Engineer: The target is a hemin receptor from Pyruvatibacter mobilis: MTPEQVDVVRSSFEVVADRADDAARHFYKKLFSIAPEVRPMFTSDMKAQGRMFVSMLSNVVDRLDRPEEIAPLLEGLAIRHRDYGVRPEHYGPVGAALLYAIAYVHQDEFNREIRGAWVEAFSLLANGMIESAENQVFSSTAAE

The starting nanobody is: EVQLVESGGGLVQAGGSLRLSCVASGITFRDYFMAWYRQPPGNERDWVATIISGRIYYADSVKGRFTVSRDNAKNTLYLQMNSLEPEDTATYYCWDMLYDIWGQGTLVTVSS

Computed backbone of the complex, before any changes:
């Protein structure tokens, strides 16, 4: 990610945080619409899940320009998601739901620059989580 | 201005093969977050396959018969469908998950 894209994501997240309940509600609505098989993995109160989701996202956003601080965070998240039964094919639907929720709370201010910056951020996170999960279940064969 | 266009659908006899294409414009495929879905006549849309950053996942019903591939220079995602059965009859859609865009679909009809 470029420094400019990091700044765009951080500014955009302020809007998300100001409308956290709406963002979380639309995130889960979209996620369960496109990947209904993940619904049983969410066993706690959905309001509590929404707060944890926004809090985790805040931690990631704060560290986008510090890769050495992100890597351990992503490893811990990948382990917990694997233990909950999350499979790698679920990260795509999560990304779709995330971008949908961000677009919703931004309304007319959502644009290609904001989407592109979040796409880069989510790709970084998802790739890191998938790599961590693969290294813990199977030795990585990508030595190259 | 991001667009997806599917092609390659048609009529084929059971046991036959088809290759579907999904051409993207307005984005550069560096990290694919895309999927193939299909909608059988009168039914809901079913997941077929997903590509996430070069990792490919298949629905159990198509494993071993369908193969996803890509050509990054052409911004094209492919679905090679072999050993087709009448149950594979559907409109096939590609979906870019992060841009949340769907193609128009391409109809595949498998006759017995």
């Amino acid at each position: 990610m470029t420094p400019e894209q990091v700044d765009v994501v951080r500014s955009s997240f302020e809007v998300v945080a100001d409308r956290a309940d709406d963002a979380a509600r639309h995130f889960y609505k979209k996620l369960f619409s496109i990947a209904p098989e993940v619904r049983p993995m969410f066993t706690s109160d959905m309001k509590a899940q929404g707060r944890m989701f926004v809090s985790m996202l805040s931690n990631v956003v704060d560290r986008l320009d510090r890769p050495e601080e992100i890597a351990p965070l992503l490893e811990g998240l990948a382990i917990r998601h694997r233990d909950y039964g999350v499979r790698p094919e679920h990260y795509g639907p999560v990304g779709a739901a995330l971008l949908y929720a961000i677009a919703y709370v931004h309304q007319d201010e959502f644009n290609r620059e904001i989407r592109g910056a979040w796409v880069e951020a989510f790709s970084l996170l998802a790739n890191g989580m998938i790599e961590s999960a693969e290294n813990q279940v199977f030795s990585s064969t990508a030595a190259e | 201005e991001v667009q997806l266009v599917e092609s390659g659908g048609g009529l084929v006899q059971a046991g036959g093969s088809l290759r579907l294409s999904c051409v993207a414009s307005g984005i550069t495929f560096r990290d694919y977050f895309m999927a193939w879905y299909r909608q059988p006549p009168g039914n809901e849309r079913d997941w077929v396959a997903t590509i996430i950053s070069g990792r490919i996942y298949y629905a159990d019903s198509v494993k071993g018969r369908f193969t996803v591939s890509r050509d990054n220079a052409k911004n094209t995602l492919y679905l090679q469908m072999n050993s087709l059965e009448p149950e594979d009859t559907a409109t096939y859609y590609c979906w870019d998950m992060l841009y949340d865009i769907w193609g128009q679909g391409t109809l595949v009809t498998v006759s017995s």

Where do they meet?

Analyst: On a largely helical surface. The binder's CDR3 covers target Gly92, Gly95, Ala96 and Phe122, with CDR1 alongside, while CDR2 reaches target Pro88, Ile130 and Glu134. Numbering is sequential along each chain, not by an antibody scheme. All structures and binding effects here are computed, not measured.

Engineer: What does tyrosine in place of binder Phe33 do? That ring rests on target Phe122, Ser123 and Ala126.

Analyst: The candidate comes out behind in the prediction, so the starting design remains the parent. No reliable binding pose emerges, so a poor fit for the added hydroxyl is only a guess.

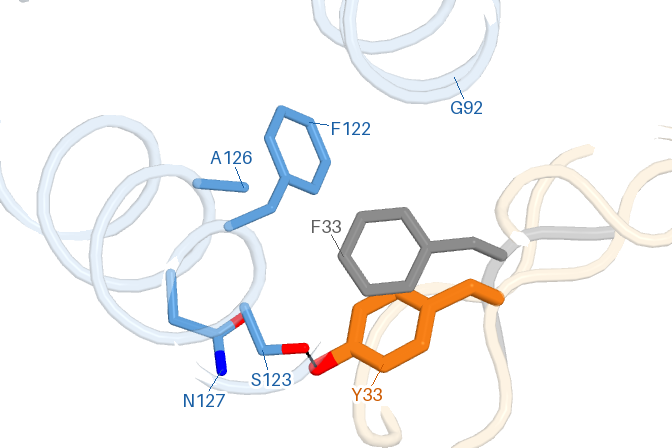
Tyrosine (orange) in place of binder Phe33 (gray), with target residues in blue, including Phe122, Ser123 and Ala126. The close-ups each come from a single predicted structure, whose polar contacts are dashed; the text goes by what most predictions agree on, which may be fewer bonds.

Engineer: And phenylalanine in place of binder Met97, which touches target Gly92?

Analyst: That is expected to enhance affinity greatly, and the candidate becomes the parent. Phe97 touches both Gly92 and Phe122 of the target. The pose shifts: binder Trp47, Tyr57 and Trp95 gain contact with target Pro88, Tyr91 and Gly92 respectively, while binder Phe33 leaves target Ala126. Glycine has no side chain, so it probably leaves a hollow that a flat ring fills well.

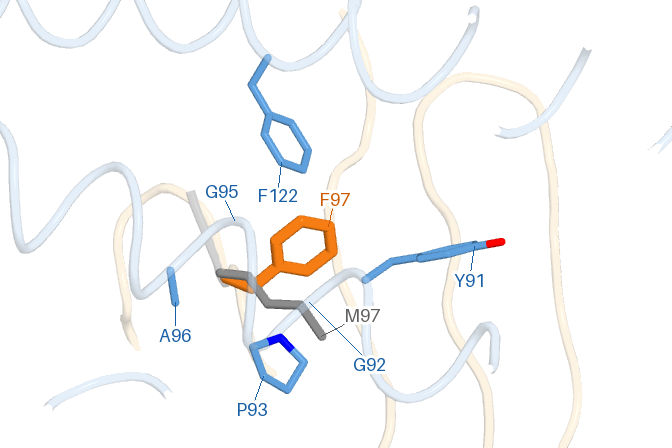
Phenylalanine in place of binder Met97, near target Gly92 and Phe122.

Engineer: What about tyrosine in place of that new Phe97, against target Gly92 and Phe122?

Analyst: It comes out far behind in the prediction. The ring keeps target Gly92 but trades Phe122 for Ala96, and binder Tyr57 loses target Tyr91. A hydroxyl may be costly to bury in this nonpolar spot.

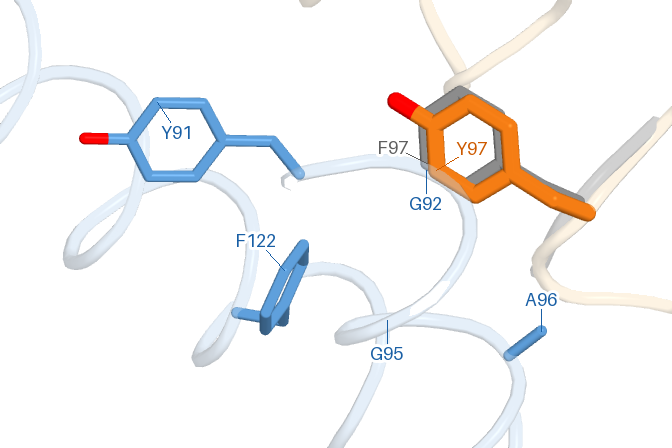
Tyrosine in place of binder Phe97, near target Gly92, Ala96 and Phe122.

Engineer: Suppose the binder has isoleucine in place of Phe33 and aspartate in place of Phe97. Both rings touch target Phe122, the first also Ser123 and the second Gly92.

Analyst: The pair is expected to reduce affinity sharply, and the binder has no dependable placement. Burying a charge is a plausible cause, but the two edits' effects cannot be separated.

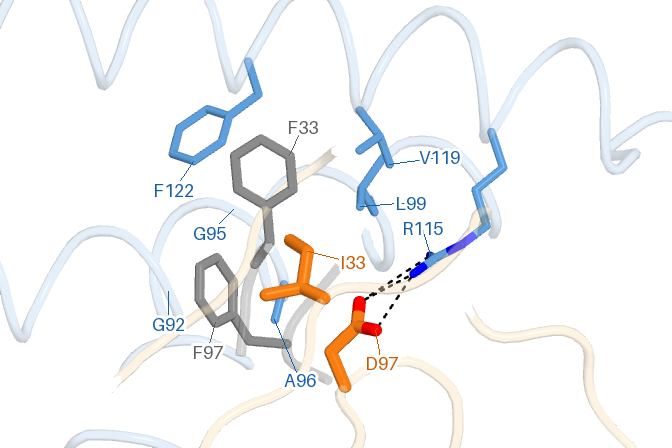
Isoleucine in place of binder Phe33 and aspartate in place of Phe97, with target Gly92, Val119 and Phe122.

Engineer: Binder Tyr57 lies against target Pro88 and Tyr91. How does arginine in place of Tyr57 fare?

Analyst: In the prediction it falls far behind, with the docking left uncertain. A flexible, charged side chain probably suits those two target rings poorly.

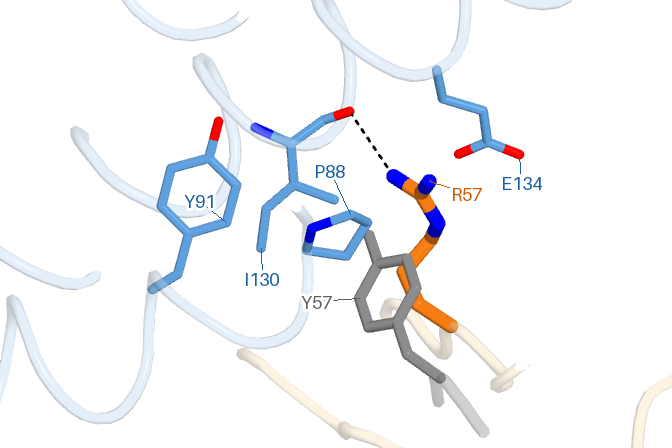
Arginine in place of binder Tyr57, near target Pro88, Tyr91 and Glu134.

Engineer: Take leucine in place of binder Ile52, which touches target Tyr91 and Ile130, together with tyrosine in place of Phe97, over target Gly92 and Phe122.

Analyst: This is expected to reduce affinity greatly. Leu52 only grazes target Pro88 and Ile130, while Tyr97 meets target Gly92 and Pro93 but misses Phe122. Binder Trp47, Tyr57 and Trp95 lose the contacts they gained earlier, though binder Gly26 adds a backbone hydrogen bond to target Arg112. Tyr97 fares badly alone, so the leucine's own effect is unclear.

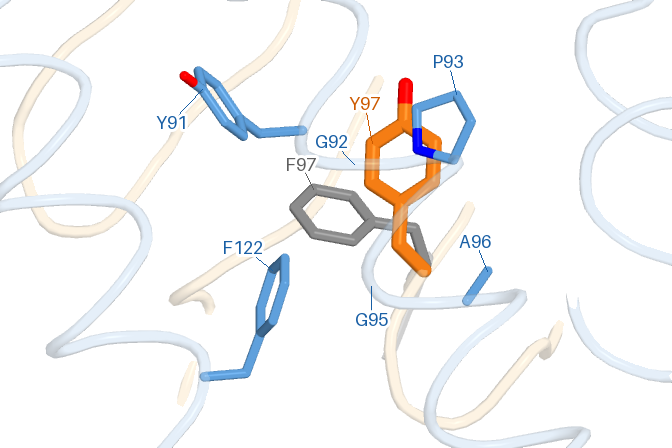
Tyrosine in place of binder Phe97, with target Gly92, Pro93 and Phe122.

Engineer: What happens with serine in place of binder Asp100, the salt-bridge partner of target Lys30?

Analyst: It comes out behind the parent in the prediction. Serine merely brushes target Ala96, and binder Phe33 and Ile52 rearrange their contacts. Losing the charge pair is the likely cost.

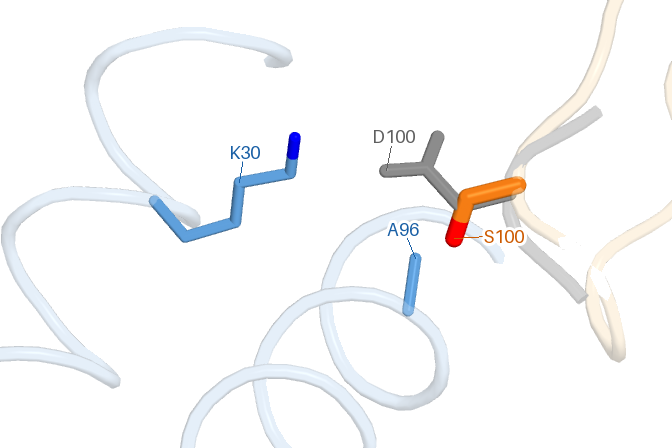
Serine in place of binder Asp100, near target Lys30 and Ala96.

Engineer: Consider leucine in place of binder Tyr57 and methionine in place of Leu98. Tyr57 touches target Pro88 and Tyr91. Leu98 touches target Gly95, Val119 and Phe122, with a backbone hydrogen bond to Arg115.

Analyst: This candidate comes out ahead in the prediction and becomes the parent. Both positions keep those contacts, while Leu57 adds target Ile130 and Met98 adds target Leu99. Binder Phe33 moves from target Phe122 to Val119, and binder Ile52 from target Ile130 to Ala126. Fuller nonpolar packing may explain the gain, but neither edit can take the credit alone.

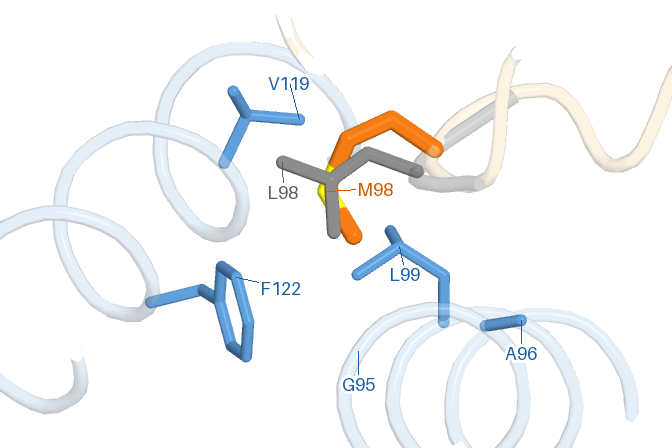
Methionine in place of binder Leu98, near target Gly95, Leu99, Val119 and Phe122.

Engineer: And arginine in place of binder Phe97, which still sits on target Gly92 and Phe122?

Analyst: The prediction puts it far behind and offers no trustworthy pose. As with tyrosine, this patch seems to resist a polar group.

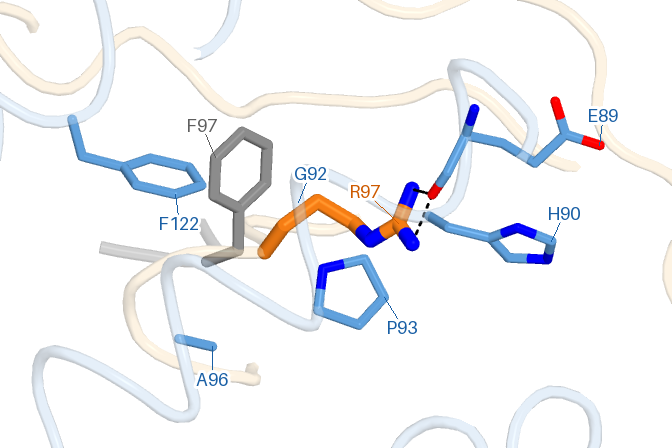
Arginine in place of binder Phe97, near target Glu89, Gly92 and Phe122.

Engineer: Binder Tyr32 has no lasting contact with the target. What about aspartate in place of Tyr32?

Analyst: It is expected to reduce affinity. Asp32 makes no stable contact either, but others change. Binder Phe97 loses target Phe122, binder Ile52 swaps target Tyr91 for Phe122, and binder Ser53 and Arg55 gain hydrogen bonds to target Ser123 and Asn127. The effect looks indirect, perhaps through the shape of CDR1.

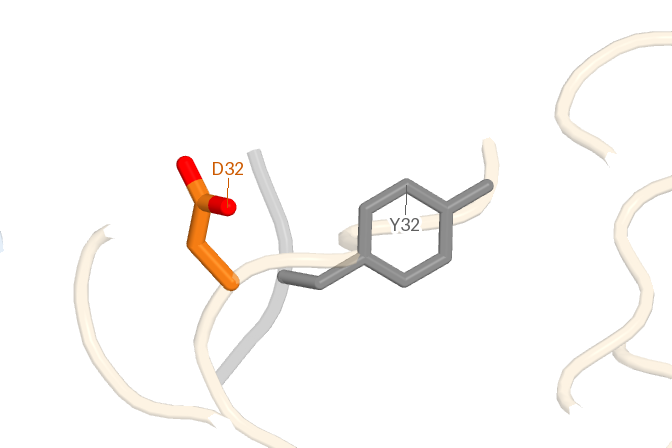
Aspartate in place of binder Tyr32, with no target residue close enough to draw.

Engineer: How about glutamate in place of binder Ser53, which lightly touches target Ser123 and Asn127?

Analyst: That candidate comes out behind in the prediction. Glu53 presses against target Ser123 and hydrogen-bonds to it, but also lies near target Glu120. Repulsion between the negative charges probably outweighs the new bond.

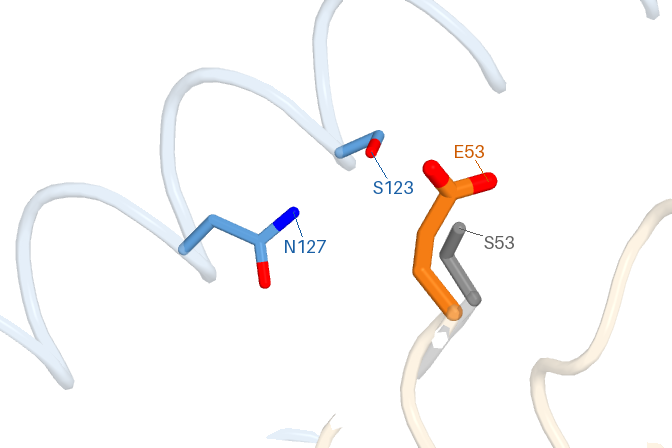
Glutamate in place of binder Ser53, near target Ser123 and Asn127.

Engineer: Binder Leu57 spans target Pro88, Tyr91 and Ile130. What does asparagine in place of Leu57 do?

Analyst: It is expected to reduce affinity by a wide margin. Of those target contacts, only Pro88 remains. Asparagine is close to leucine in size, which points to its polarity as the problem.

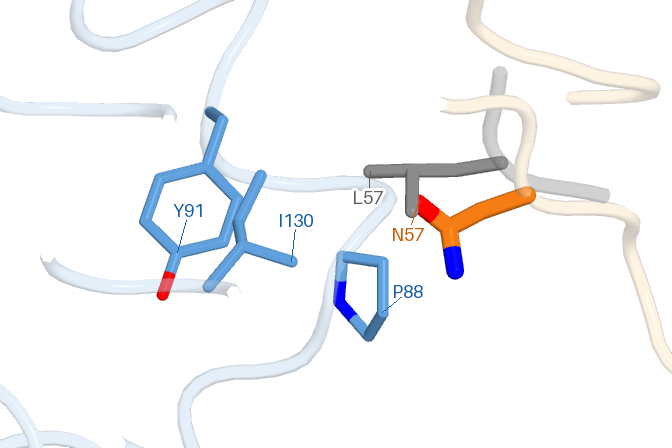
Asparagine in place of binder Leu57, near target Pro88, Tyr91 and Ile130.

Engineer: And valine in place of Leu57, facing the same residues?

Analyst: It comes out behind the parent in the prediction, though less severely. Valine also touches only target Pro88. It is nonpolar but apparently too short to span the patch.

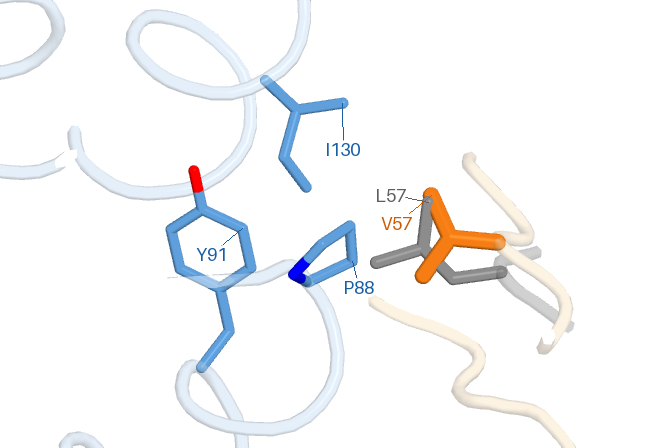
Valine in place of binder Leu57, near target Pro88, Tyr91 and Ile130.

Engineer: What of lysine in place of binder Ser53, the serine skimming target Ser123 and Asn127?

Analyst: Predicted affinity is about unchanged, so the parent stays. Lys53 forms a salt bridge with target Glu120, which may only repay the cost of shedding water and restraining a long side chain.

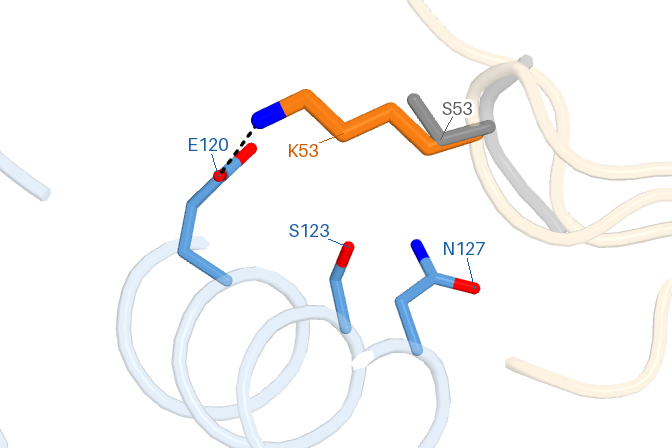
Lysine in place of binder Ser53, near target Glu120, Ser123 and Asn127.

Engineer: Suppose the binder takes glutamate in place of Gly54 and lysine in place of Tyr99. The glycine has no consistent target contact, and the tyrosine leans on target Arg115.

Analyst: The candidate comes out roughly level in the prediction, and neither edit is kept. Glu54 finds no regular partner, and Lys99 only grazes target Arg115. Both positions seem tolerant, although opposing effects could cancel.

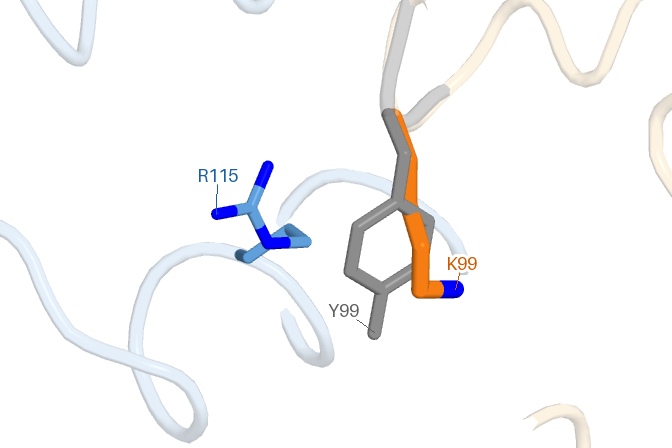
Lysine in place of binder Tyr99, beside target Arg115.

Engineer: Which design is best overall?

Analyst: The one with phenylalanine in place of Met97, leucine in place of Tyr57 and methionine in place of Leu98. It comes out far ahead of the start in the prediction, with a confidently modelled interface.

Its sequence is: EVQLVESGGGLVQAGGSLRLSCVASGITFRDYFMAWYRQPPGNERDWVATIISGRILYADSVKGRFTVSRDNAKNTLYLQMNSLEPEDTATYYCWDFMYDIWGQGTLVTVSS

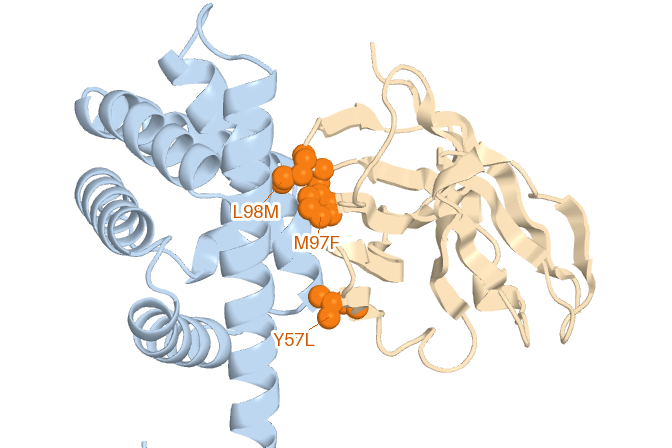
The final complex, with the target pale blue, the binder pale orange and the side chains that differ from the start as orange spheres.

Engineer: So what does this target want from a binder?

Analyst: The predictions favor nonpolar packing flanked by salt bridges. The clearest preference is phenylalanine at binder position 97, over target Gly92 and Phe122. Position 57 suits a nonpolar side chain long enough to span target Pro88, Tyr91 and Ile130. Leucine there is favored together with Met98, which reaches target Leu99.

They also favor keeping binder Phe33, Tyr32 and Asp100, the last paired with target Lys30. Binder Trp47 and Trp95 add packing, and binder Arg55 and Asp60 pair with target Glu134 and Arg87, though no edit tests these four.

They disfavor polar or charged groups at binder position 97, a short, strongly polar or charged side chain at 57, and negative charge at 53, near target Glu120. A new hydrogen bond or salt bridge is not enough by itself to raise predicted affinity.